A Helical Minibinder on CGI-121 from Methanospirillum

The target was the kinase binding protein CGI-121 from Methanospirillum, and the surface covered by the binder was built mostly from helices. Greasy side chains formed a shallow, broken strip along it, and acidic, basic and amide side chains lay on either side. A binder there had to fill the greasy strip and also answer the charges around it. The binder was a minibinder of 66 residues whose first two helices faced the target. The structures and the rankings described here were all computed; no binding was measured.

Target sequence: MKNDAIQSEVHQVRFHVTENKDFLQKLRALGKKSKCSLICVDRNSVAGRRHVEAALHFAFRSFKSDSPISRSLEVESLLYAAGTRQTGLIGPFGVKPGENECYLCLIPPSDEAEKELHEFMDFVDHENWEEISSEKLQCLQKLFGISENELQITGIERITDLVLERVALLNINR

Starting binder sequence: MLSPEARVDVALFKEVFKRRAHIFGANGDPEAERRFSAQFTRDLRAYLFDEFSREDALEMLRRIFR

Modelled complex:
């Protein structure tokens, strides 16, 4: 049935990465063991939880409809989050060497995976990651090609809606 | 009755359509608005009929353009 709801869980996490390749391999291995997809989306490159959830929504549907852009749900989610079909452009949205703040997505939720993730990630779900500073606003404008004209017309407080528009339009633009 | 998944799409695409109409109206650009509306409607129909049943896709379109 094309309309089955996605089962996902999204957390706010902090962790240290020494080398991206090793970290991503560890994450993939844990996902295989726990039979879930584990996706880290950089906090600073997305507008907030709604943005991440929309990206997961469309990425999951593309796989269920056998029409994905990429070969993995992990990469697909980053493509939708970035609003691009080019895998070379998703680097800013993923993990980086050093200290990371990410939305951590589990698809489907897994108590086994979450238990192991606690061993190397700090779960900070109580923190308010939804506020958008002026610096983050400028970053989102550059990342998503949001003009000053459209921002002024819609209002600065609507930046998340403008970003979500780019995510949604990825499905219908060719 | 539309699924929760389909309702996500309705909400997102309805807001896209309304927002673009508002921006084009503020800019006094009726030709750009007409081009966007035509292209958006065509592309959205193609997407929804690919992803949903005919009955659901038609209901989603009615809600988006209401």
């Amino acid at each position: 049935m094309k309309n089955d709801a996605i089962q996902s869980e999204v957390h706010q996490v902090r962790f240290h990465v020494t080398e991206n390749k090793d970290f991503l391999q560890k994450l993939r291995a844990l996902g295989k063991k726990s039979k879930c997809s584990l996706i880290c989306v950089d906090r600073n490159s997305v507008a907030g939880r709604r943005h991440v959830e929309a990206a997961l929504h469309f990425a999951f549907r593309s796989f269920k409809s056998d029409s994905p852009i990429s070969r993995s749900l992990e990469v697909e989610s980053l493509l939708y989050a970035a609003g691009t079909r080019q895998t070379g452009l998703i680097g800013p949205f993923g993990v980086k060497p050093g200290e990371n703040e990410c939305y951590l997505c589990l698809i489907p939720p897994s108590d086994e995976a979450e238990k192991e993730l606690h061993e190397f990630m700090d779960f900070v779900d109580h923190e308010n990651w939804e506020e958008i500073s002026s610096e983050k606003l400028q970053c989102l404008q550059k990342l998503f090609g949001i003009s000053e004209n459209e921002l002024q017309i819609t209002g600065i407080e609507r930046i998340t809606d403008l970003v979500l528009e780019r995510v949604a339009l990825l499905n219908i633009n060719r | 009755m539309l699924s929760p998944e389909a309702r996500v799409d309705v909400a997102l695409f309805k807001e896209v359509f309304k927002r673009r109409a508002h921006i084009f109206g503020a800019n006094g650009d009726p030709e750009a608005e007409r081009r966007f509306s035509a292209q958006f409607t065509r592309d959205l129909r193609a997407y929804l009929f690919d992803e949903f049943s005919r009955e659901d896709a038609l209901e989603m379109l009615r809600r988006i353009f209401r």

On the target, Phe58, Ile153, Leu164, Ala168, Leu169 and Ile172 supplied most of the greasy surface. Arg61, Arg158 and Arg166 were basic, while Glu150, Asp161 and Glu165 were acidic. Binder helix 1 ran across most of this area, with Leu12, Phe13, Val16 and Ile23 against greasy patches and Arg19 and Arg20 near the acids. Helix 2 added Phe40, Leu44 and Tyr47 around target Ile172. The starting binder served as the first reference, and each variant was compared with the reference of its moment.

The first variant carried Glu15Asn, in helix 1. Glu15 had no steady contact with the target. In the computational screen, this replacement was predicted to strengthen binding, by a plain margin. Asn15 now packed against target Asp161, although binder Arg19 lost its salt bridge with target Glu165. The likely reason was charge: a neutral amide should sit beside an acid more easily than another acid does. The Glu15Asn variant became the reference.

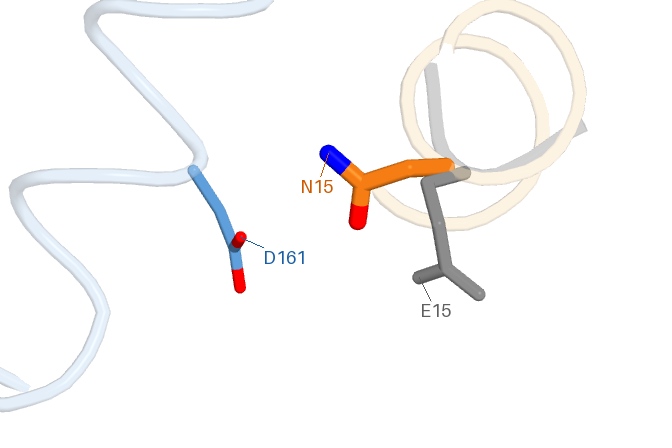
Glu15Asn in close-up, with the old side chain gray, the new one orange and target residue Asp161 blue. These views use one predicted model apiece and draw its polar contacts as dashes; only those that persist from model to model count as bonds in the text.

Tyr47Glu changed helix 2 at a residue that hydrogen-bonded to target Arg61 and Asn171 and packed against Asn171 and Ile172. Binding-wise, the variant was predicted to be severely impaired. No reliable pose was obtained, so new contacts could not be read. Glutamate lacks the aromatic ring that had covered Ile172, which probably mattered. The reference stayed as it was.

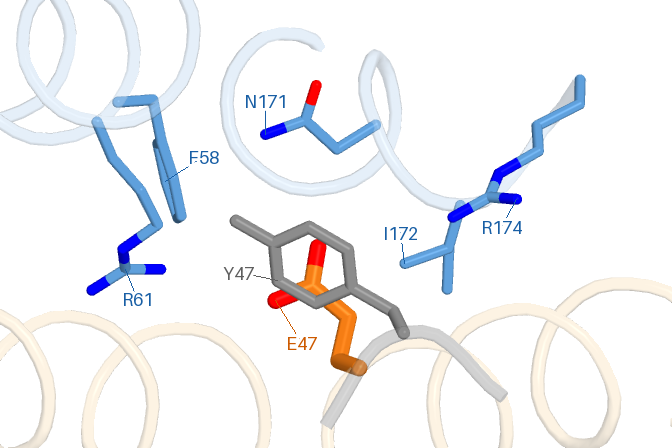
Tyr47Glu laid onto the earlier design's pose, with target residues Phe58, Arg61, Asn171, Ile172 and Arg174.

Val8Thr lay in helix 1, where Val8 packed against target His57. Applied to the reference, the replacement was predicted to be neutral for binding. Thr8 still packed against His57. The two side chains are similar in size, which may be why the exchange cost so little. The reference was kept.

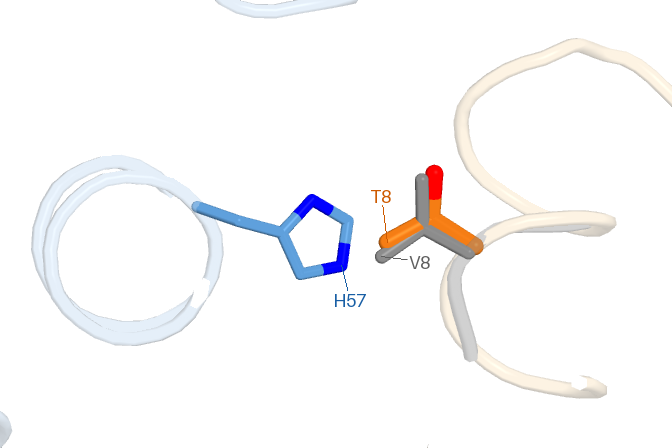
Val8Thr beside target residue His57.

The next variant combined Tyr47Glu with Glu51Leu, both in helix 2. Tyr47 made the contacts already described, and Glu51 packed against target Arg61. Introducing the pair was predicted to lower binding, plainly but less drastically than Tyr47Glu alone had. Glu47 kept only packing on Ile172, Leu51 still lay against Arg61, and neighboring Phe52 lost its own packing there. Loss of the tyrosine's ring and hydrogen bonds again offered a plausible reason, though the share due to Leu51 could not be separated. The reference did not change.

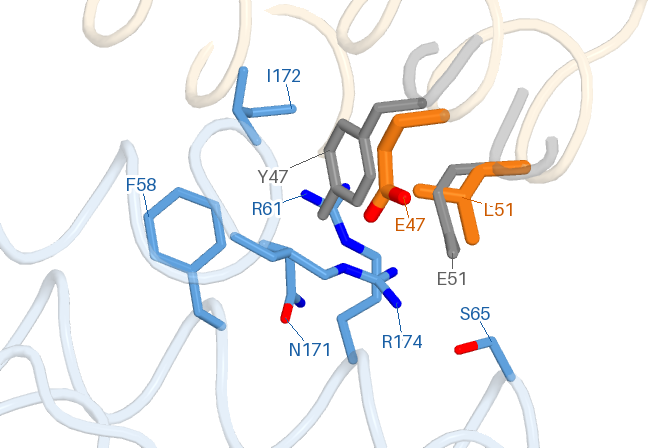
Tyr47Glu and Glu51Leu, with target residues Phe58, Arg61, Ser65, Asn171, Ile172 and Arg174.

Ala46Asp replaced a small helix 2 residue that had no steady contact with the target. In the screen, it was predicted to leave binding essentially unchanged. Asp46 made no steady contact either, which fits a position at the margin of the interface. The earlier reference was retained.

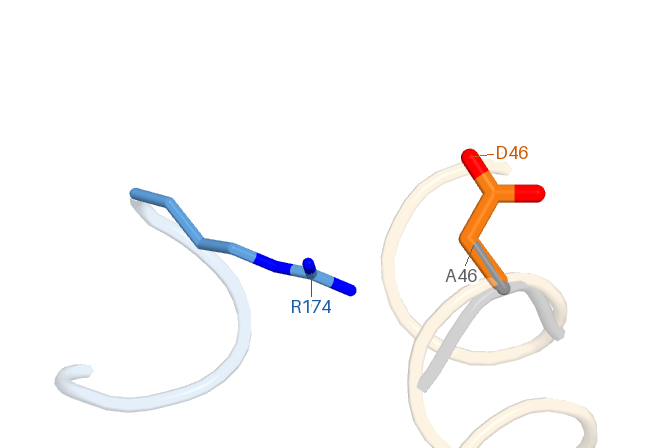
Ala46Asp, with target residue Arg174.

Another variant joined Ser3His, in the loop before helix 1, to Asp43Tyr, in helix 2. Ser3 only grazed target Asn3, and Asp43 packed against target Ile172. Binding-wise, this variant was predicted to be far weaker than the reference. Without a dependable pose, the contacts did not explain the drop, nor did they show which replacement was responsible. Both new side chains were much bulkier than the old ones, so crowding was possible. The reference stood.

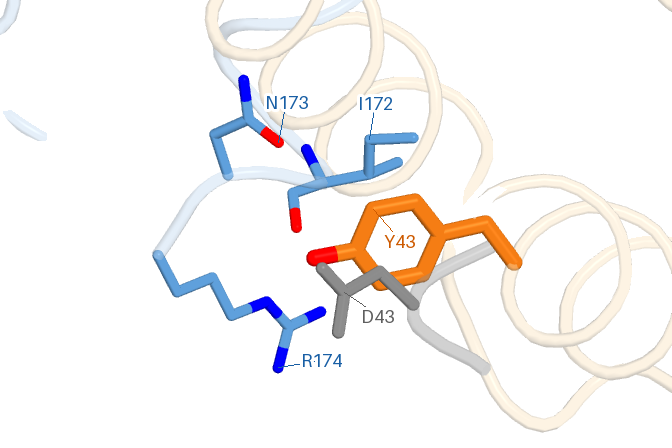
Asp43Tyr laid onto the earlier design's pose, with target residues Ile172, Asn173 and Arg174.

Glu51Asp and Phe52Met were then made together, at the end of helix 2 and in the loop that follows. Both original residues packed against target Arg61. Applied to the reference, the pair was predicted to disfavor binding strongly. Again no trustworthy pose emerged. Aspartate is shorter than glutamate and methionine lacks an aromatic ring, so either change might have weakened the cover over Arg61. The reference remained in place.

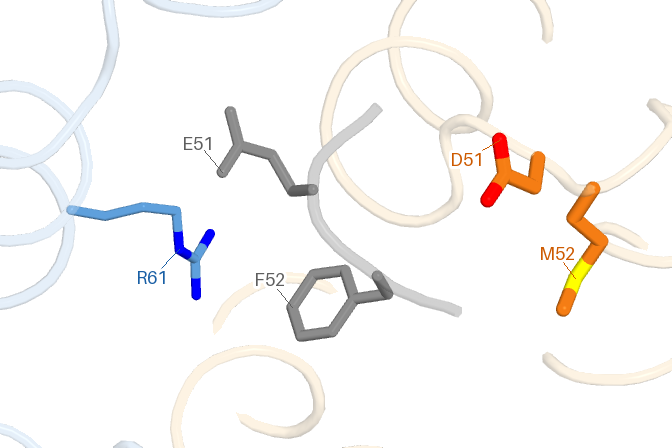
Glu51Asp and Phe52Met laid onto the earlier design's pose, with target residue Arg61.

Val16Ala shortened a helix 1 side chain that packed against target Glu165 and Leu169. Introducing it was predicted to leave binding about the same. Ala16 kept Glu165 but lost Leu169, while elsewhere binder Leu12 gained packing on target Ala54 and Asn15 gained a hydrogen bond to the backbone of Asp161. These gains may have offset the smaller side chain. The variant was not carried forward.

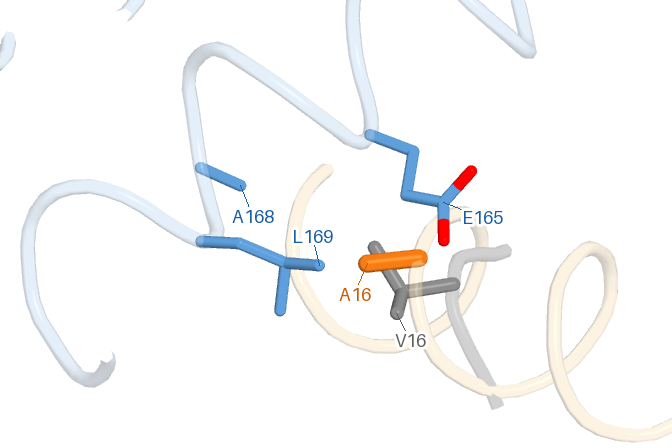
Val16Ala, with target residues Glu165, Ala168 and Leu169.

Val8Gln was paired with Tyr47Glu, joining the position that packed on target His57 to the one that touched Arg61, Asn171 and Ile172. In the screen, the pair was predicted to weaken binding greatly. Gln8 hydrogen-bonded to His57, and Glu47 formed a salt bridge with Arg61, a hydrogen bond to Asn171 and packing on Ile172. Even so, the new polar contacts did not rescue the variant, perhaps because they could not replace the tyrosine's ring. The reference was unchanged.

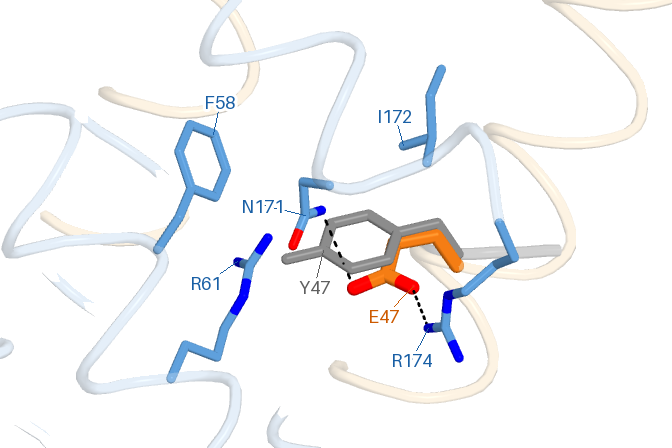
Tyr47Glu from the paired variant, with target residues Phe58, Arg61, Asn171, Ile172 and Arg174.

Glu33Leu and Asp43Gly were both in helix 2. Glu33 had no steady contact, and Asp43 packed against target Ile172. Binding-wise, the variant was predicted to be level with the reference. Leu33 also made no steady contact, and Gly43, which has no side chain to offer, hardly met Ile172. The aspartate may therefore have contributed little, unless the other replacement masked a loss. The reference was kept.

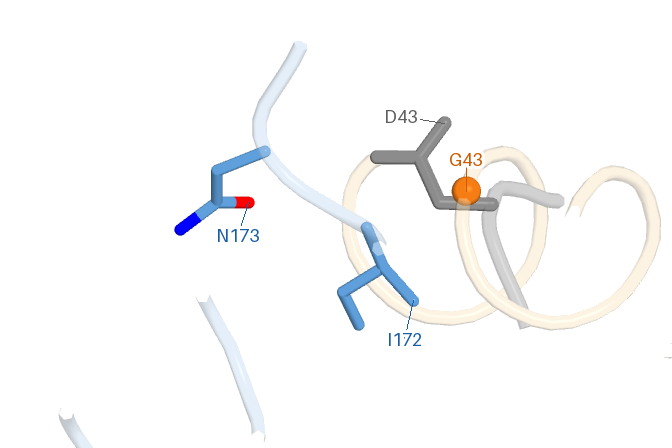
Asp43Gly, with target residues Ile172 and Asn173.

Phe13Tyr, in helix 1, was combined with Asp43Lys, in helix 2. Phe13 packed against target Phe58, Ala168 and Ile172, and Asp43 against Ile172. Applied to the reference, the pair was predicted to favor binding by a plain margin. Tyr13 kept all the packing of Phe13 and added hydrogen bonds to Asn171 and to the backbone of Ala168. Lys43 packed on Ile172 and Asn173 and hydrogen-bonded to Asn173. Added polar contacts at no cost in greasy contact may explain the gain, but the two replacements could not be credited separately. This variant became the new reference.

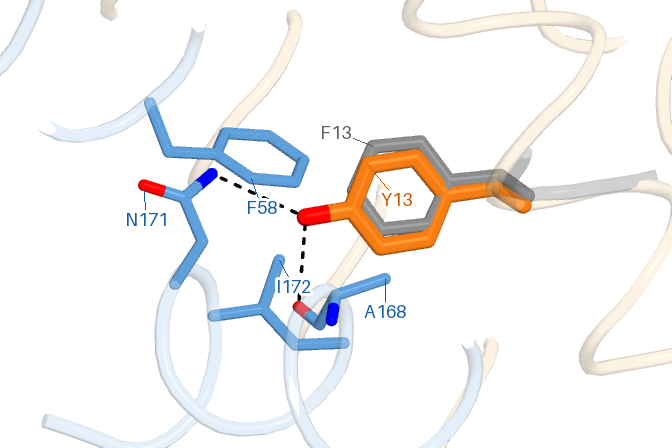
Phe13Tyr, with target residues Phe58, Ala168, Asn171 and Ile172.

Val8Thr was now placed in the new reference, where Val8 still packed against target His57. Introducing it was predicted to leave binding intact. Thr8 again held to His57, and although binder Glu51 lost its salt bridge with target Arg61, Tyr47 gained packing there. The similar size of the two side chains remained a reasonable explanation. The reference stayed the same.

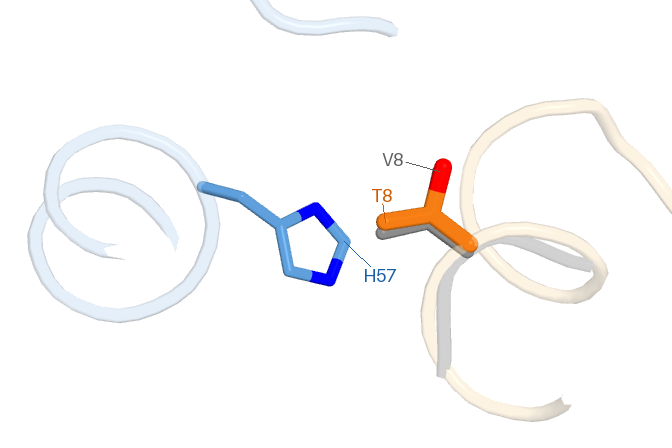
Val8Thr in the newer reference, beside target residue His57.

Leu12Phe enlarged a helix 1 side chain that packed against target Ala54, Phe58 and Leu164. In the screen, it was predicted to weaken binding, plainly though not drastically. Phe12 kept those contacts and added Ala168, but Asn15 lost both its packing on Asp161 and its hydrogen bond to that residue's backbone. The bulkier ring may have disturbed the fit nearby. The reference was not replaced.

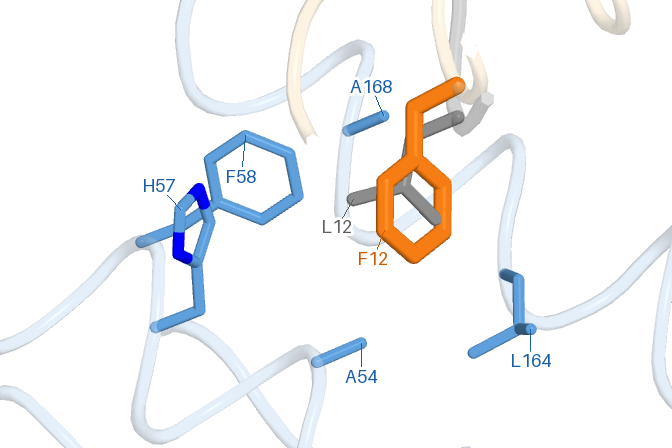
Leu12Phe, with target residues Ala54, His57, Phe58, Leu164 and Ala168.

Arg19Tyr altered a helix 1 residue that formed a salt bridge with target Asp161 while lying near the like charge of target Arg158. Binding-wise, the variant was predicted to be on a par with the reference. Tyr19 hydrogen-bonded to and packed against both Arg158 and Asp161. Losing the attraction to the acid may have been balanced by losing the repulsion from the arginine. The reference was retained.

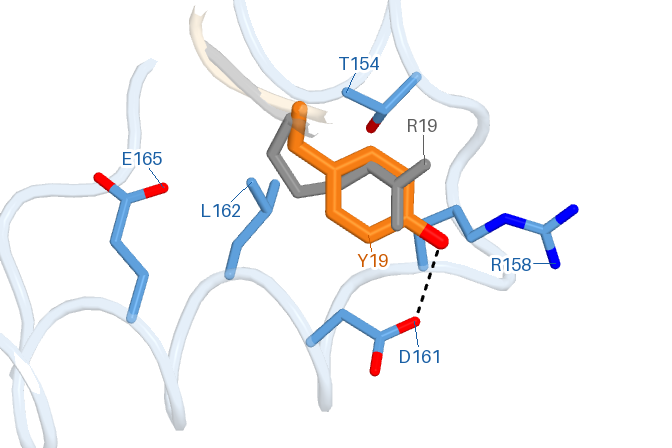
Arg19Tyr, with target residues Thr154, Arg158, Asp161, Leu162 and Glu165.

His22Arg changed a helix 1 residue that packed against target Ile153. Applied to the reference, it was predicted to be neutral for binding. Arg22 preserved that packing and added a hydrogen bond to the backbone of Ile153, while Asn15 lost its hydrogen bond to the backbone of Asp161. The local gain and the loss elsewhere may have cancelled. The reference did not move.

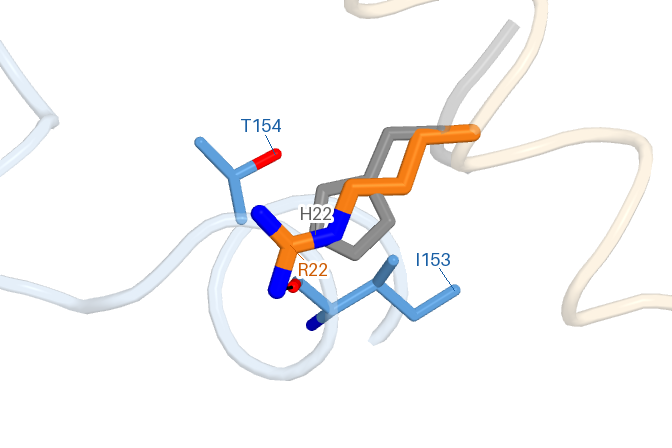
His22Arg, with target residues Ile153 and Thr154.

Glu5Met, near the start of helix 1, replaced an acid that packed against target Asp4 and Ala5. Introducing it was predicted to lower binding, by a plain margin. Met5 reached more of the target, adding His57 and Arg61, yet Asn15 lost its contacts with Asp161. One possible reason was the loss of a negative charge close to basic Arg61. The reference held.

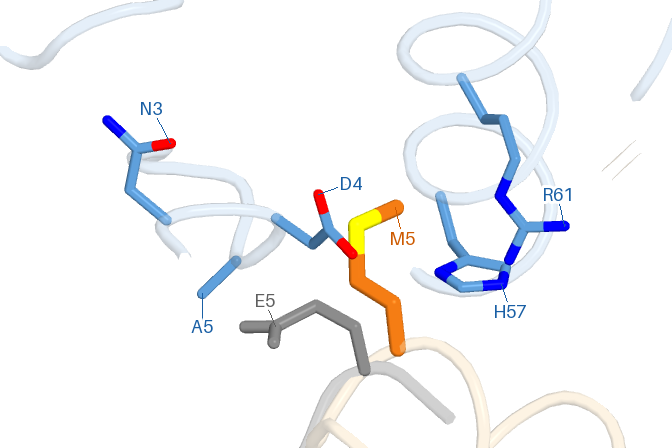
Glu5Met, with target residues Asn3, Asp4, Ala5, His57 and Arg61.

Arg20His altered a helix 1 residue that formed salt bridges with target Glu150 and Glu165. In the screen, it was predicted to weaken binding severely. His20 retained a hydrogen bond to Glu165 and packing on it, but had no contact with Glu150, although Arg19 formed a new salt bridge there. Histidine is shorter than arginine and often uncharged, so it probably answered the two acids less well. The reference was left unaltered.

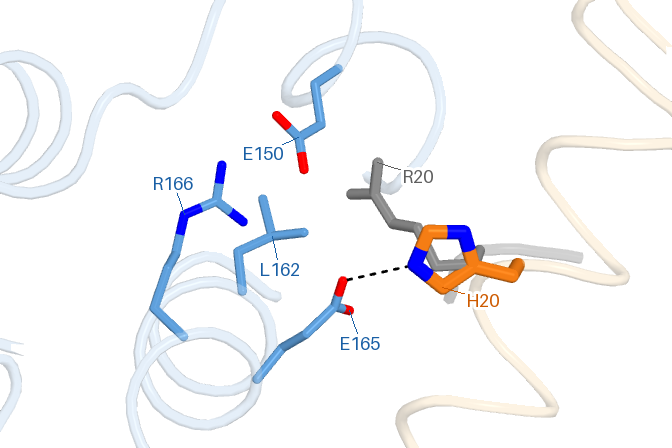
Arg20His, with target residues Glu150, Leu162, Glu165 and Arg166.

Val8Thr was next combined with His22Ile, both in helix 1. Val8 packed against target His57 and His22 against target Ile153. Binding-wise, the variant was predicted to be unchanged. Thr8 kept its packing, Ile22 only skimmed Ile153, and Glu5 regained a salt bridge with Arg61. That salt bridge may have made up for the thinner contact at position 22. The variant was set aside.

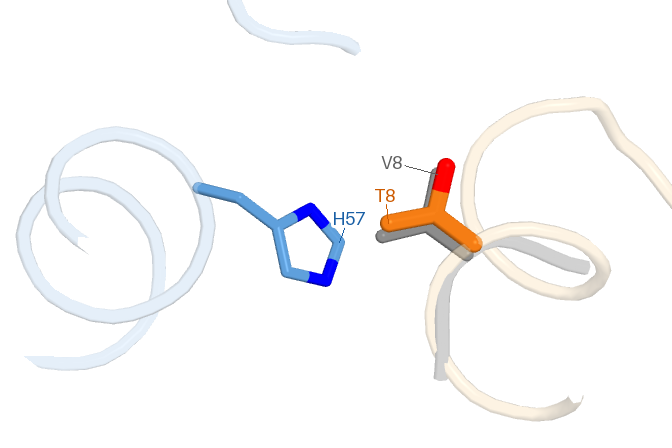
Val8Thr from the paired variant, beside target residue His57.

Glu5Tyr and Ala26Leu were also made together in helix 1. Glu5 packed against target Asp4 and Ala5, and Ala26 against target Ile153. Applied to the reference, the pair was predicted to disfavor binding strongly. Tyr5 moved to His57 and Arg61, Leu26 stayed on Ile153, and His22 lost its packing there. Loss of the acid near Arg61 may again have contributed, but the share of Leu26 remained unknown. The reference was not changed.

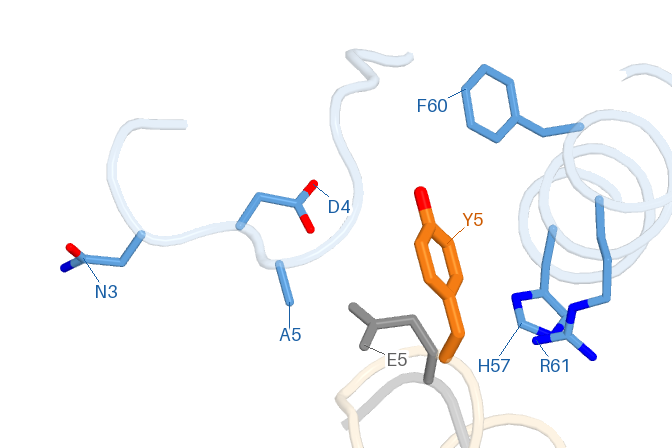
Glu5Tyr, with target residues Asn3, Asp4, Ala5, His57, Phe60 and Arg61.

The best design overall was therefore the variant carrying Glu15Asn, Phe13Tyr and Asp43Lys, predicted to bind far better than the starting binder.

Best binder sequence: MLSPEARVDVALYKNVFKRRAHIFGANGDPEAERRFSAQFTRKLRAYLFDEFSREDALEMLRRIFR

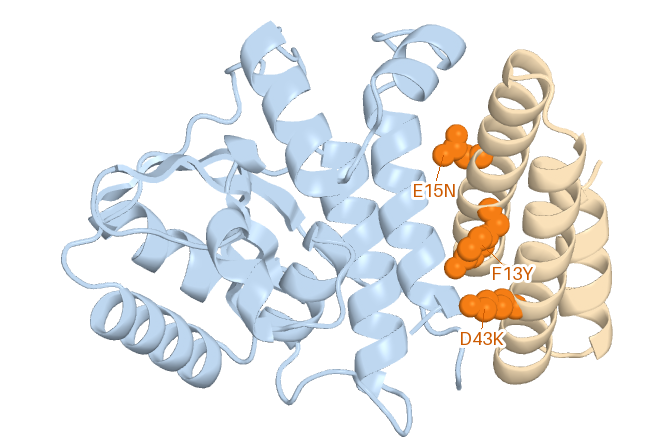
The whole final complex, with the target pale blue, the binder pale orange and the side chains that differ from the start shown as orange spheres.

Taken together, the predictions favored a binder that covers the greasy strip with well-fitted side chains and meets each charge with its opposite. Around target Ile172 and Asn171, position 47 called for tyrosine: glutamate lost in every variant that carried it, even when it formed a salt bridge with Arg61. Position 12 favored leucine over the larger phenylalanine. Position 20 favored arginine, facing Glu150 and Glu165. Position 5 favored glutamate: methionine alone was worse, and tyrosine fared badly in a pair. At position 15, near Asp161, neutral asparagine was preferred to glutamate.

Tyrosine at 13 and lysine at 43 improved the prediction together, so their separate worth stayed open. Tyrosine at 43 appeared only in a poor pair, as did the replacements Glu51Asp and Phe52Met, and those positions are best altered with care. Other places were more forgiving. Position 8 accepted threonine repeatedly, 16 accepted alanine, 19 accepted tyrosine and 22 accepted arginine, all with little predicted change. The predictions thus advised against trading an aromatic ring for a charge beside Ile172, against giving up the arginine that faces the two acids, and against judging a replacement by its new contacts alone, since several variants gained contacts and were still predicted to bind less well.